The target is ribosomal protein L7Ae from Alicyclobacillus: MPDAAAVLSLLGMARRARAAIDGQDRILAAISSGQAKLVIVAFDSGLNGRKKMFDKTSYYHVPIVEFGDKAELGKAIGRKEAAAIAIVEDGFANKLRSRIGETLGGGAFDENSSV

The starting design is a 94-residue minibinder: SEEEKRYIEAFKLFADILEEGEEEFFKVLDKYEGDEKEQKKKLREAFKELLNENAKELFKDFPGLSPEELKKLLIKIWDDVEDLAIIFLKQLKQ

In silico complex, binder last:
Amino acid sequence: MPDAAAVLSLLGMARRARAAIDGQDRILAAISSGQAKLVIVAFDSGLNGRKKMFDKTSYYHVPIVEFGDKAELGKAIGRKEAAAIAIVEDGFANKLRSRIGETLGGGAFDENSSV
Amino acid sequence: SEEEKRYIEAFKLFADILEEGEEEFFKVLDKYEGDEKEQKKKLREAFKELLNENAKELFKDFPGLSPEELKKLLIKIWDDVEDLAIIFLKQLKQ
């Protein structure tokens, strides 16, 4: 069961359903407007953009997860690369959160979120 | 890996089939509106029928899988993401 391939496939499906947005300015706007239900950030995203995503999602209480690299995320949605993707539909967002959690194999001490 | 690449390509084909068969799926969505259990059952039946009707043309050049193996994988994908497939179809309908 290729969990990483499942995540990338779901990102592609979400894109085709117009449920996935890329582009820093578009994502930040989607977070502020309440459209963003999940933000996915590449492990190799740039530090400034990454900080903006984490700050904005924290302020607006939007879930944020890290997955893949820019090339993988980009390819999944028909781009050369993508530093981040916003999911704007709850069904896709919930499934992706679940699959990404399974892929990363989270443990109790994984919690930057241990509050 | 080759297995991961194959899965991704099969999933792309899965989404293609949903889009190309949208007219049939929209009929089912409309006919069984409000009856979630029956609607899901009929959508799955329609999906399998489309696979059977189009197997030779859609599957003949799929690398690494026979047509029958690909059909089984596509049905497994449907079963894994059934609720998302329905959301996908509803978004196409808009």
């Amino acid at each position: 069961m290729p969990d990483a391939a499942a995540v990338l496939s779901l990102l592609g499906m979400a894109r085709r359903a117009r449920a996935a947005i890329d582009g820093q300015d578009r994502i930040l706007a989607a977070i502020s407007s309440g459209q963003a239900k999940l933000v996915i950030v590449a492990f190799d995203s740039g530090l400034n953009g990454r900080k903006k995503m984490f700050d904005k999602t924290s302020y607006y209480h939007v879930p944020i997860v890290e997955f893949g690299d820019k090339a993988e995320l980009g390819k999944a949605i028909g781009r050369k690369e993508a530093a981040a993707i916003a999911i704007v539909e709850d069904g896709f967002a919930n499934k992706l959160r679940s699959r990404i959690g399974e892929t990363l194999g989270g443990g109790a001490f994984d919690e930057n979120s241990s509050v | 890996s080759e297995e991961e690449k194959r899965y991704i390509e099969a999933f792309k084909l899965f989404a293609d089939i949903l889009e190309e068969g949208e007219e049939e799926f929209f009929k089912v969505l409309d006919k069984y509106e409000g009856d979630e259990k029956e609607q899901k059952k009929k959508l799955r039946e329609a999906f399998k029928e489309l696979l059977n009707e189009n197997a030779k043309e859609l599957f003949k050049d799929f690398p690494g899988l026979s047509p029958e193996e690909l059909k089984k994988l596509l049905i497994k994908i449907w079963d894994d993401v059934e609720d998302l497939a329905i959301i996908f179809l509803k978004q196409l309908k808009q």

The site is mostly helical. Binder helix 1 lies along target Pro2, Ala5, Ala6, Ser9, Met13 and Arg16. Binder helix 3 shares Met13 and Arg16 and also meets target Ala17, Glu89, Gly91, Phe92 and Lys95. All structures and outcomes here are computed predictions, not laboratory measurements.

## Trial 1: Glu19Asp

The predicted effect of Glu19Asp on target engagement is neutral relative to the running best, the starting design. Both acids form a salt bridge from helix 1 to target Arg16, so the shorter reach appears sufficient. Glu19 stays.

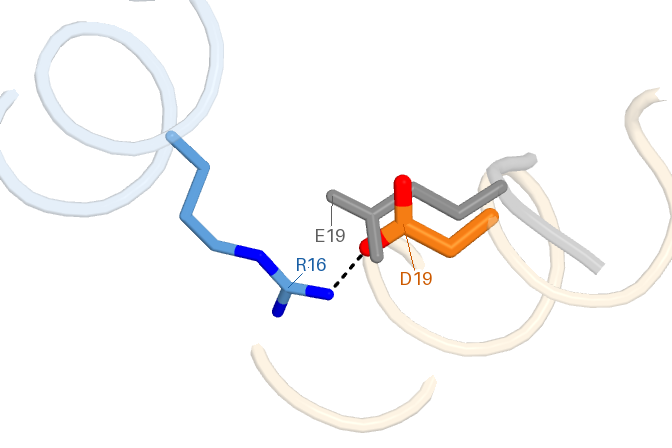
Glu19Asp beside target Arg16, with the old side chain gray, the new one orange and the target blue. The close-ups each come from a single predicted structure, whose polar contacts are dashed; the text counts only contacts that most of the models share.

## Trial 2: Phe14Trp

According to the prediction, the Phe14Trp variant binds about as well as the running best. In helix 1, phenylalanine only grazes target Met13, whereas the larger tryptophan rests against it, as binder Leu84 now does too. The added contact brings no evident benefit, and Phe14 stays.

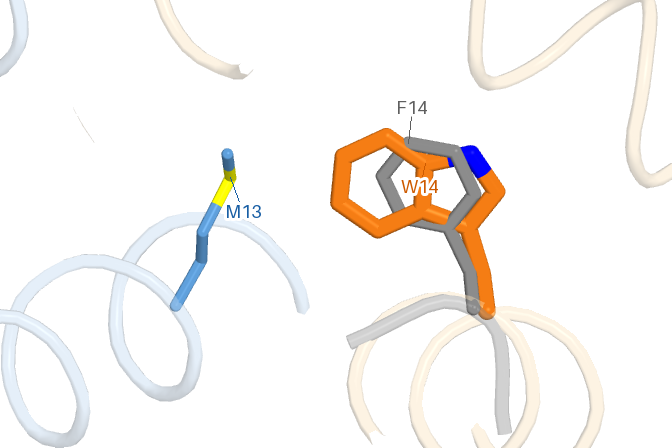
Phe14Trp beside target Met13.

## Trial 3: Ala15Thr

Of the running best and the Ala15Thr variant, the better predicted binder is the running best. Either side chain sits against target Arg16 from helix 1, so the contacts do not explain the loss. Ala15 stays.

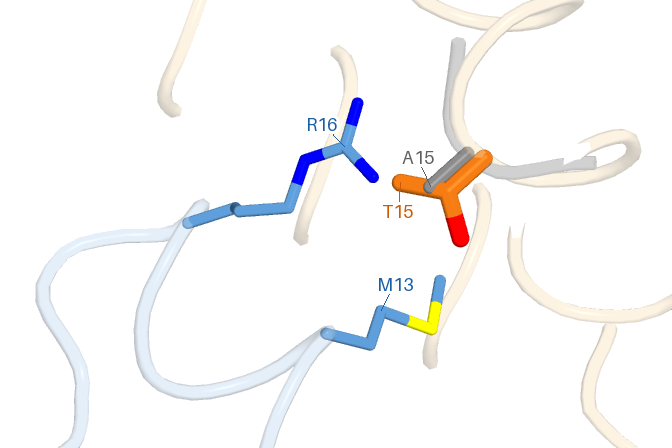
Ala15Thr with target Met13 and Arg16.

## Trial 4: Ala85Arg

With Ala85Arg, this binder is predicted to hold the target far more loosely than the running best does. Ala85 in helix 3 only brushes target Met13, and the variant cannot be placed reliably on the target. A long, charged side chain may not fit here, but that is an inference without a trustworthy structure. Ala85 stays.

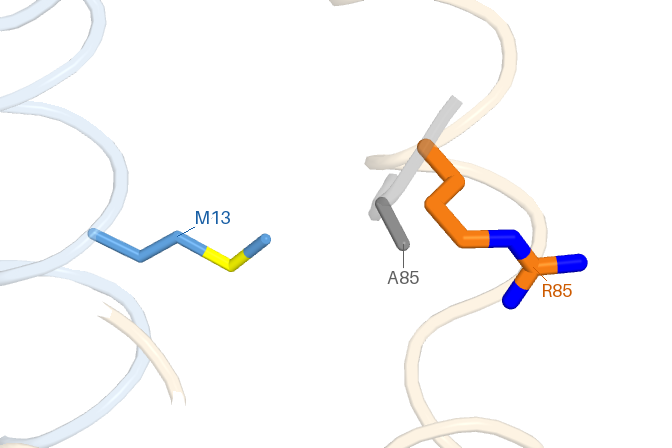
Ala85Arg laid onto the earlier design's pose, with target Met13.

## Trial 5: Tyr7Phe

Tyr7Phe is predicted to destabilize the complex greatly relative to the running best. This helix 1 ring still covers target Pro2, Ala5 and Ala6, and now reaches Met1 too. Only the hydroxyl is removed, which suggests that it matters, though the contacts do not show why. Tyr7 stays.

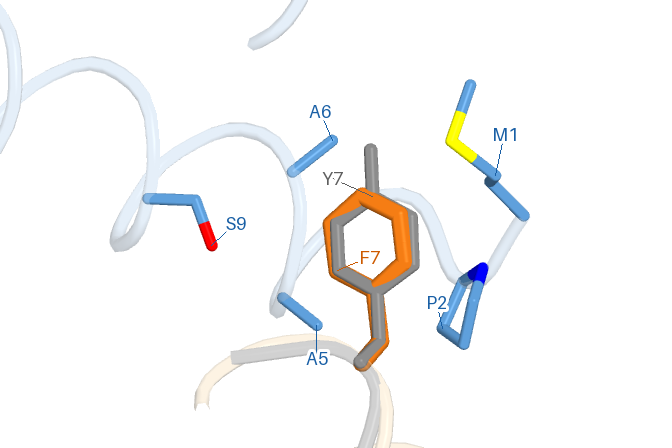
Tyr7Phe with target Met1, Pro2, Ala5, Ala6 and Ser9.

## Trial 6: Glu19Leu

Glu19Leu sharply reduces predicted target engagement relative to the running best. Glutamate's salt bridge with target Arg16 disappears, and leucine hardly reaches that residue. Since aspartate is tolerated here, losing the negative charge is the likely cause. Glu19 stays.

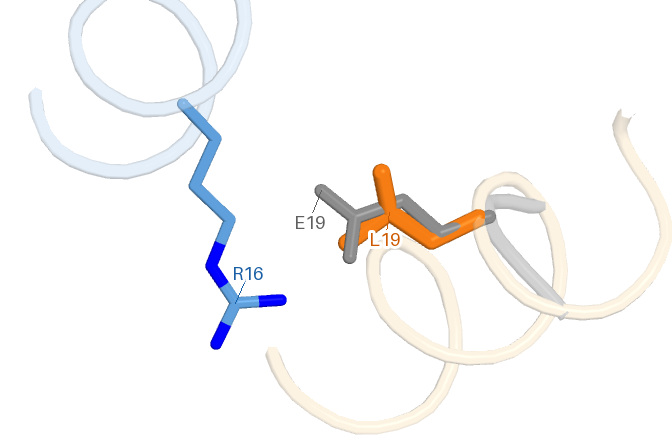
Glu19Leu beside target Arg16.

## Trial 7: Glu4Ser

According to the prediction, the Glu4Ser variant binds better than the running best. Near the start of helix 1, glutamate lies against target Pro2 and Ala5, while serine meets only Pro2. A small, neutral side chain may suit this nonpolar patch better than a long, charged one. The change is carried forward.

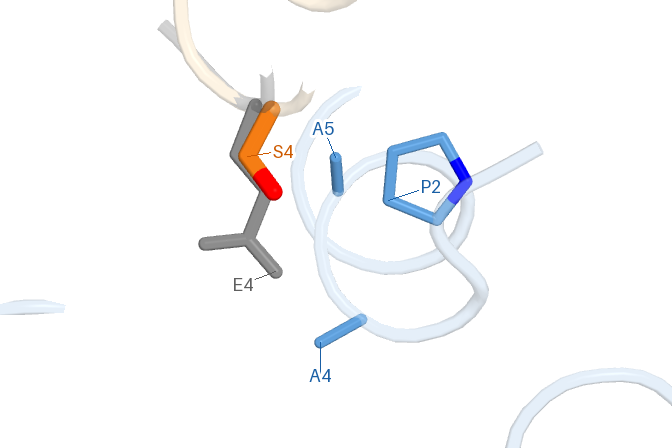
Glu4Ser with target Pro2, Ala4 and Ala5.

## Trial 8: Gln91Arg

Of the running best and its Gln91Arg variant, the better predicted binder is the variant. In helix 3, glutamine rests on target Ala17 and makes a backbone hydrogen bond with target Arg18. Arginine keeps the Ala17 packing, hydrogen-bonds to the backbone of both residues and also lies against target Glu89. Its length and multiple hydrogen-bond donors probably suit this end of the target helix. Arg91 joins Ser4 in the running best.

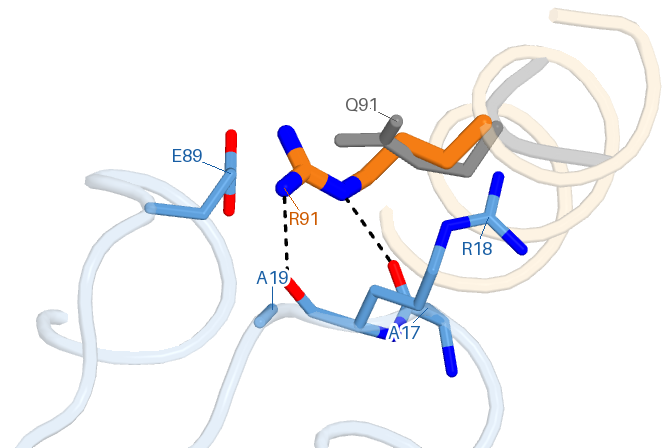
Gln91Arg with target Ala17, Arg18, Ala19 and Glu89.

## Trial 9: Lys12Gln

With Lys12Gln, this binder is expected to hold the target much as the running best does. Both side chains make only glancing contact from helix 1 with target Arg16, so removing this nearby positive charge seems to matter little. Lys12 stays.

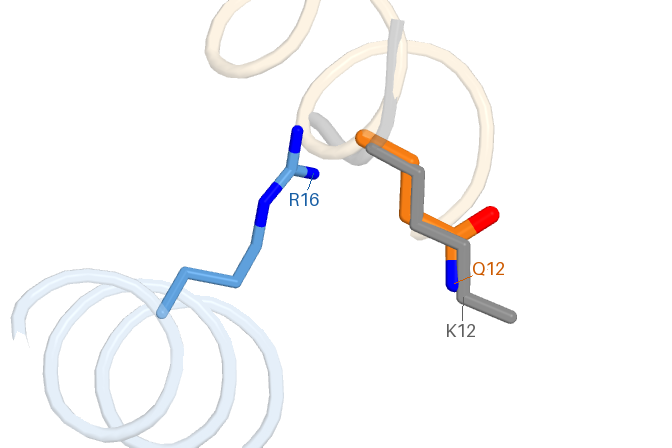
Lys12Gln beside target Arg16.

## Trial 10: Lys56Glu

Lys56Glu leaves the modelled complex about as stable as that of the running best. Neither side chain keeps up contact with the target from helix 2, which probably explains why the charge reversal is tolerated. Lys56 stays.

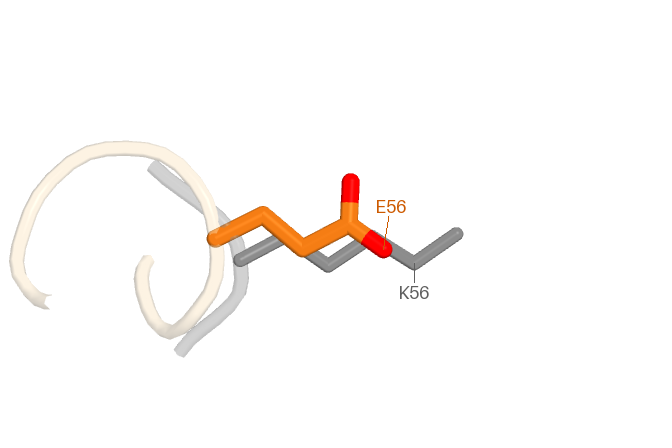
Lys56Glu, with no target residue close enough to draw.

## Trial 11: Ala15Thr

Ala15Thr, now made alongside Ser4 and Arg91, gives predicted target engagement comparable to the running best. Alanine and threonine again both sit against target Arg16. The loss seen in trial 3 does not recur, so it may depend on the rest of the binder or reflect variation between predictions. Ala15 stays.

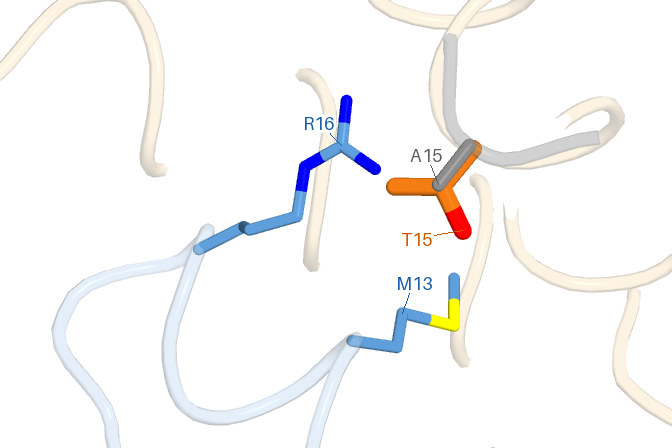
Ala15Thr with target Met13 and Arg16.

## Trial 12: Ala46Lys

According to the prediction, the Ala46Lys variant binds much like the running best. This helix 2 position has no lasting contact with the target before or after, consistent with its accepting extra length and charge. Ala46 stays.

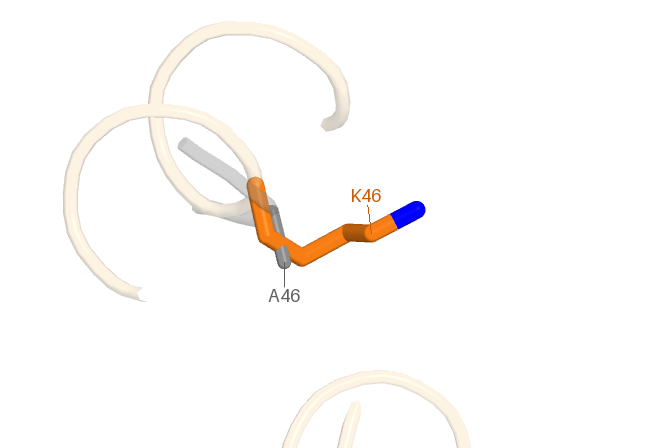
Ala46Lys, with no target residue close enough to draw.

## Trial 13: Ile87Tyr

Of the running best and the Ile87Tyr variant, the better predicted binder is by far the running best. Tyrosine keeps isoleucine's contacts from helix 3 with target Glu89 and Phe92, but binder Arg91 loses its hydrogen bond to the backbone of target Arg18. The ring may fit poorly enough to disturb its neighbor one turn along the helix. Ile87 stays.

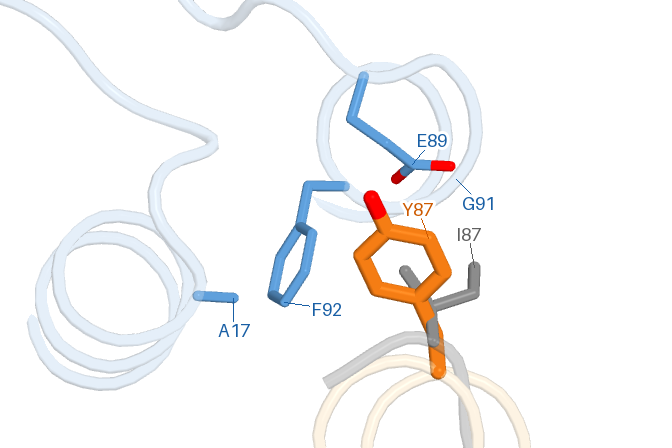
Ile87Tyr with target Ala17, Glu89, Gly91 and Phe92.

## Trial 14: Ile87Met

With Ile87Met, this binder is predicted to hold the target far more loosely than the running best does. Methionine also meets target Glu89 and Phe92, but binder Arg91 no longer packs against target Ala17. Hydrophobicity alone seems insufficient, and isoleucine's compact, branched shape may be what fits. Ile87 stays.

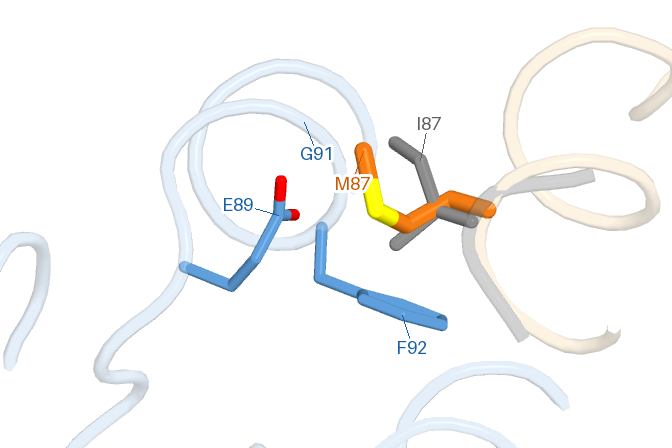
Ile87Met with target Glu89, Gly91 and Phe92.

## Trial 15: Leu18Gln

Leu18Gln destabilizes the modelled complex relative to the running best. Leucine in helix 1 just skims target Met13, while glutamine has no persistent target contact. Binder Ala15 loses its packing against target Arg16, and binder Asp16 its salt bridge to it. Binder Val81 and Phe88 gain packing against target Met13 and Phe92, respectively, and binder Asp83 gains a salt bridge to target Lys95. The polar replacement may shift how the helices sit, at the expense of helix 1. Leu18 stays.

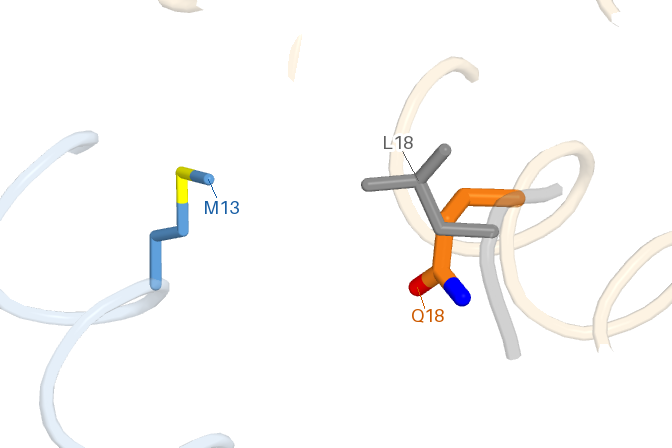
Leu18Gln beside target Met13.

## Trial 16: Phe88Trp

Phe88Trp reduces predicted target engagement relative to the running best. Both rings cover target Met13, Arg16 and Ala17 from helix 3. Binder Val81 gains contact with target Met13, but binder Arg91 loses its packing against target Ala17 and Glu89, perhaps because the larger ring crowds it. Phe88 stays.

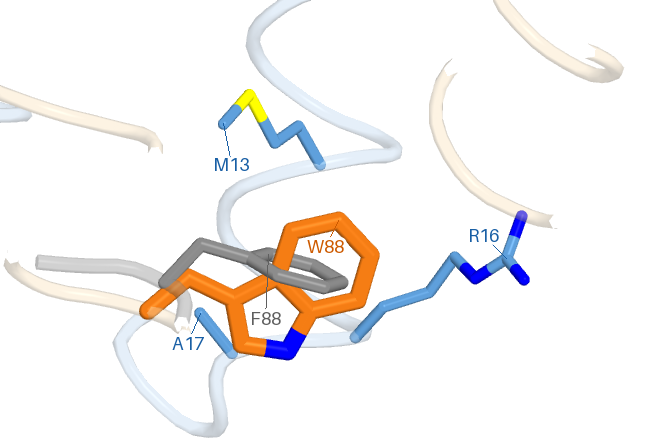
Phe88Trp with target Met13, Arg16 and Ala17.

## Trial 17: Ile87Lys

According to the prediction, the Ile87Lys variant binds far worse than the running best. Lysine retains contact with target Glu89 and Phe92 and adds a salt bridge to Glu89, while binder Arg91 loses its packing there. The new charge pair apparently cannot make up for isoleucine's fit. Ile87 stays.

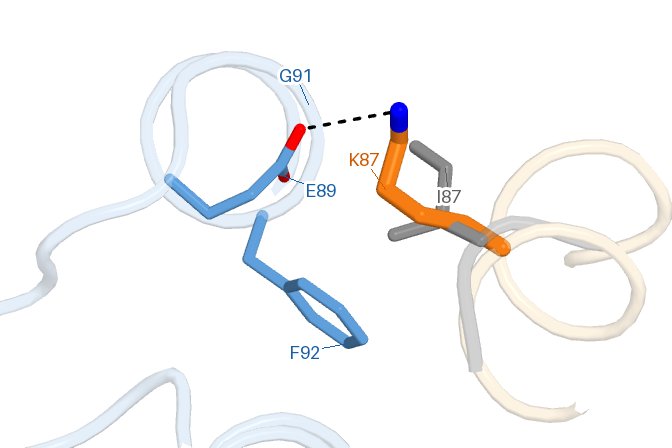
Ile87Lys with target Glu89, Gly91 and Phe92.

## Trial 18: Glu19Arg

Of the running best and the Glu19Arg variant, the better predicted binder is the running best. The salt bridge to target Arg16 gives way to a marginal contact between like charges, and binder Ala15 loses its packing against Arg16 too. As with leucine, the missing acid is the likely cause. Glu19 stays.

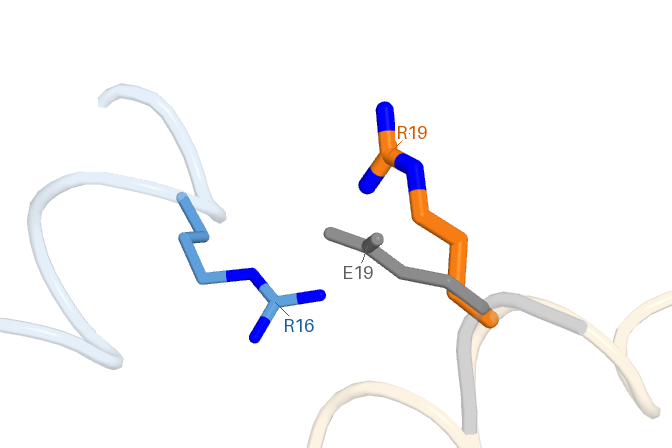
Glu19Arg beside target Arg16.

## The final design and what the target wants

The overall best carries Glu4Ser and Gln91Arg, has a confidently modelled interface and is predicted to bind far better than the start: SEESKRYIEAFKLFADILEEGEEEFFKVLDKYEGDEKEQKKKLREAFKELLNENAKELFKDFPGLSPEELKKLLIKIWDDVEDLAIIFLKRLKQ

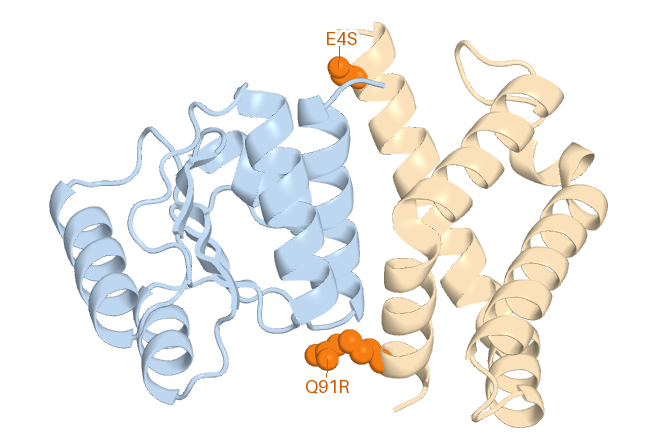
The final complex, with the target pale blue, the binder pale orange and the changed side chains, Ser4 and Arg91, as orange spheres.

On binder helix 1, the predictions favor a small, neutral serine at position 4 beside target Pro2, tyrosine with its hydroxyl at 7, and an acid of either length at 19 to pair with target Arg16. Nonpolar Leu18 is favored over glutamine despite little direct contact, and threonine offers nothing over Ala15.

On binder helix 3, they favor isoleucine at 87 against target Glu89 and Phe92, phenylalanine at 88 over target Met13, Arg16 and Ala17, and arginine at 91 to reach the backbone of target Ala17 and Arg18. Binder Ile8, Phe11, Asp16, Asp80 and Leu84 also form the interface, but their preferences are untested.

The predictions argue against removing the acid at binder position 19, putting arginine in place of the small Ala85, or using longer or bulkier side chains at 87 and 88. Every replacement tried at those last two positions keeps its own target partners yet costs Arg91 some contact, so a change there is best judged together with its neighbors.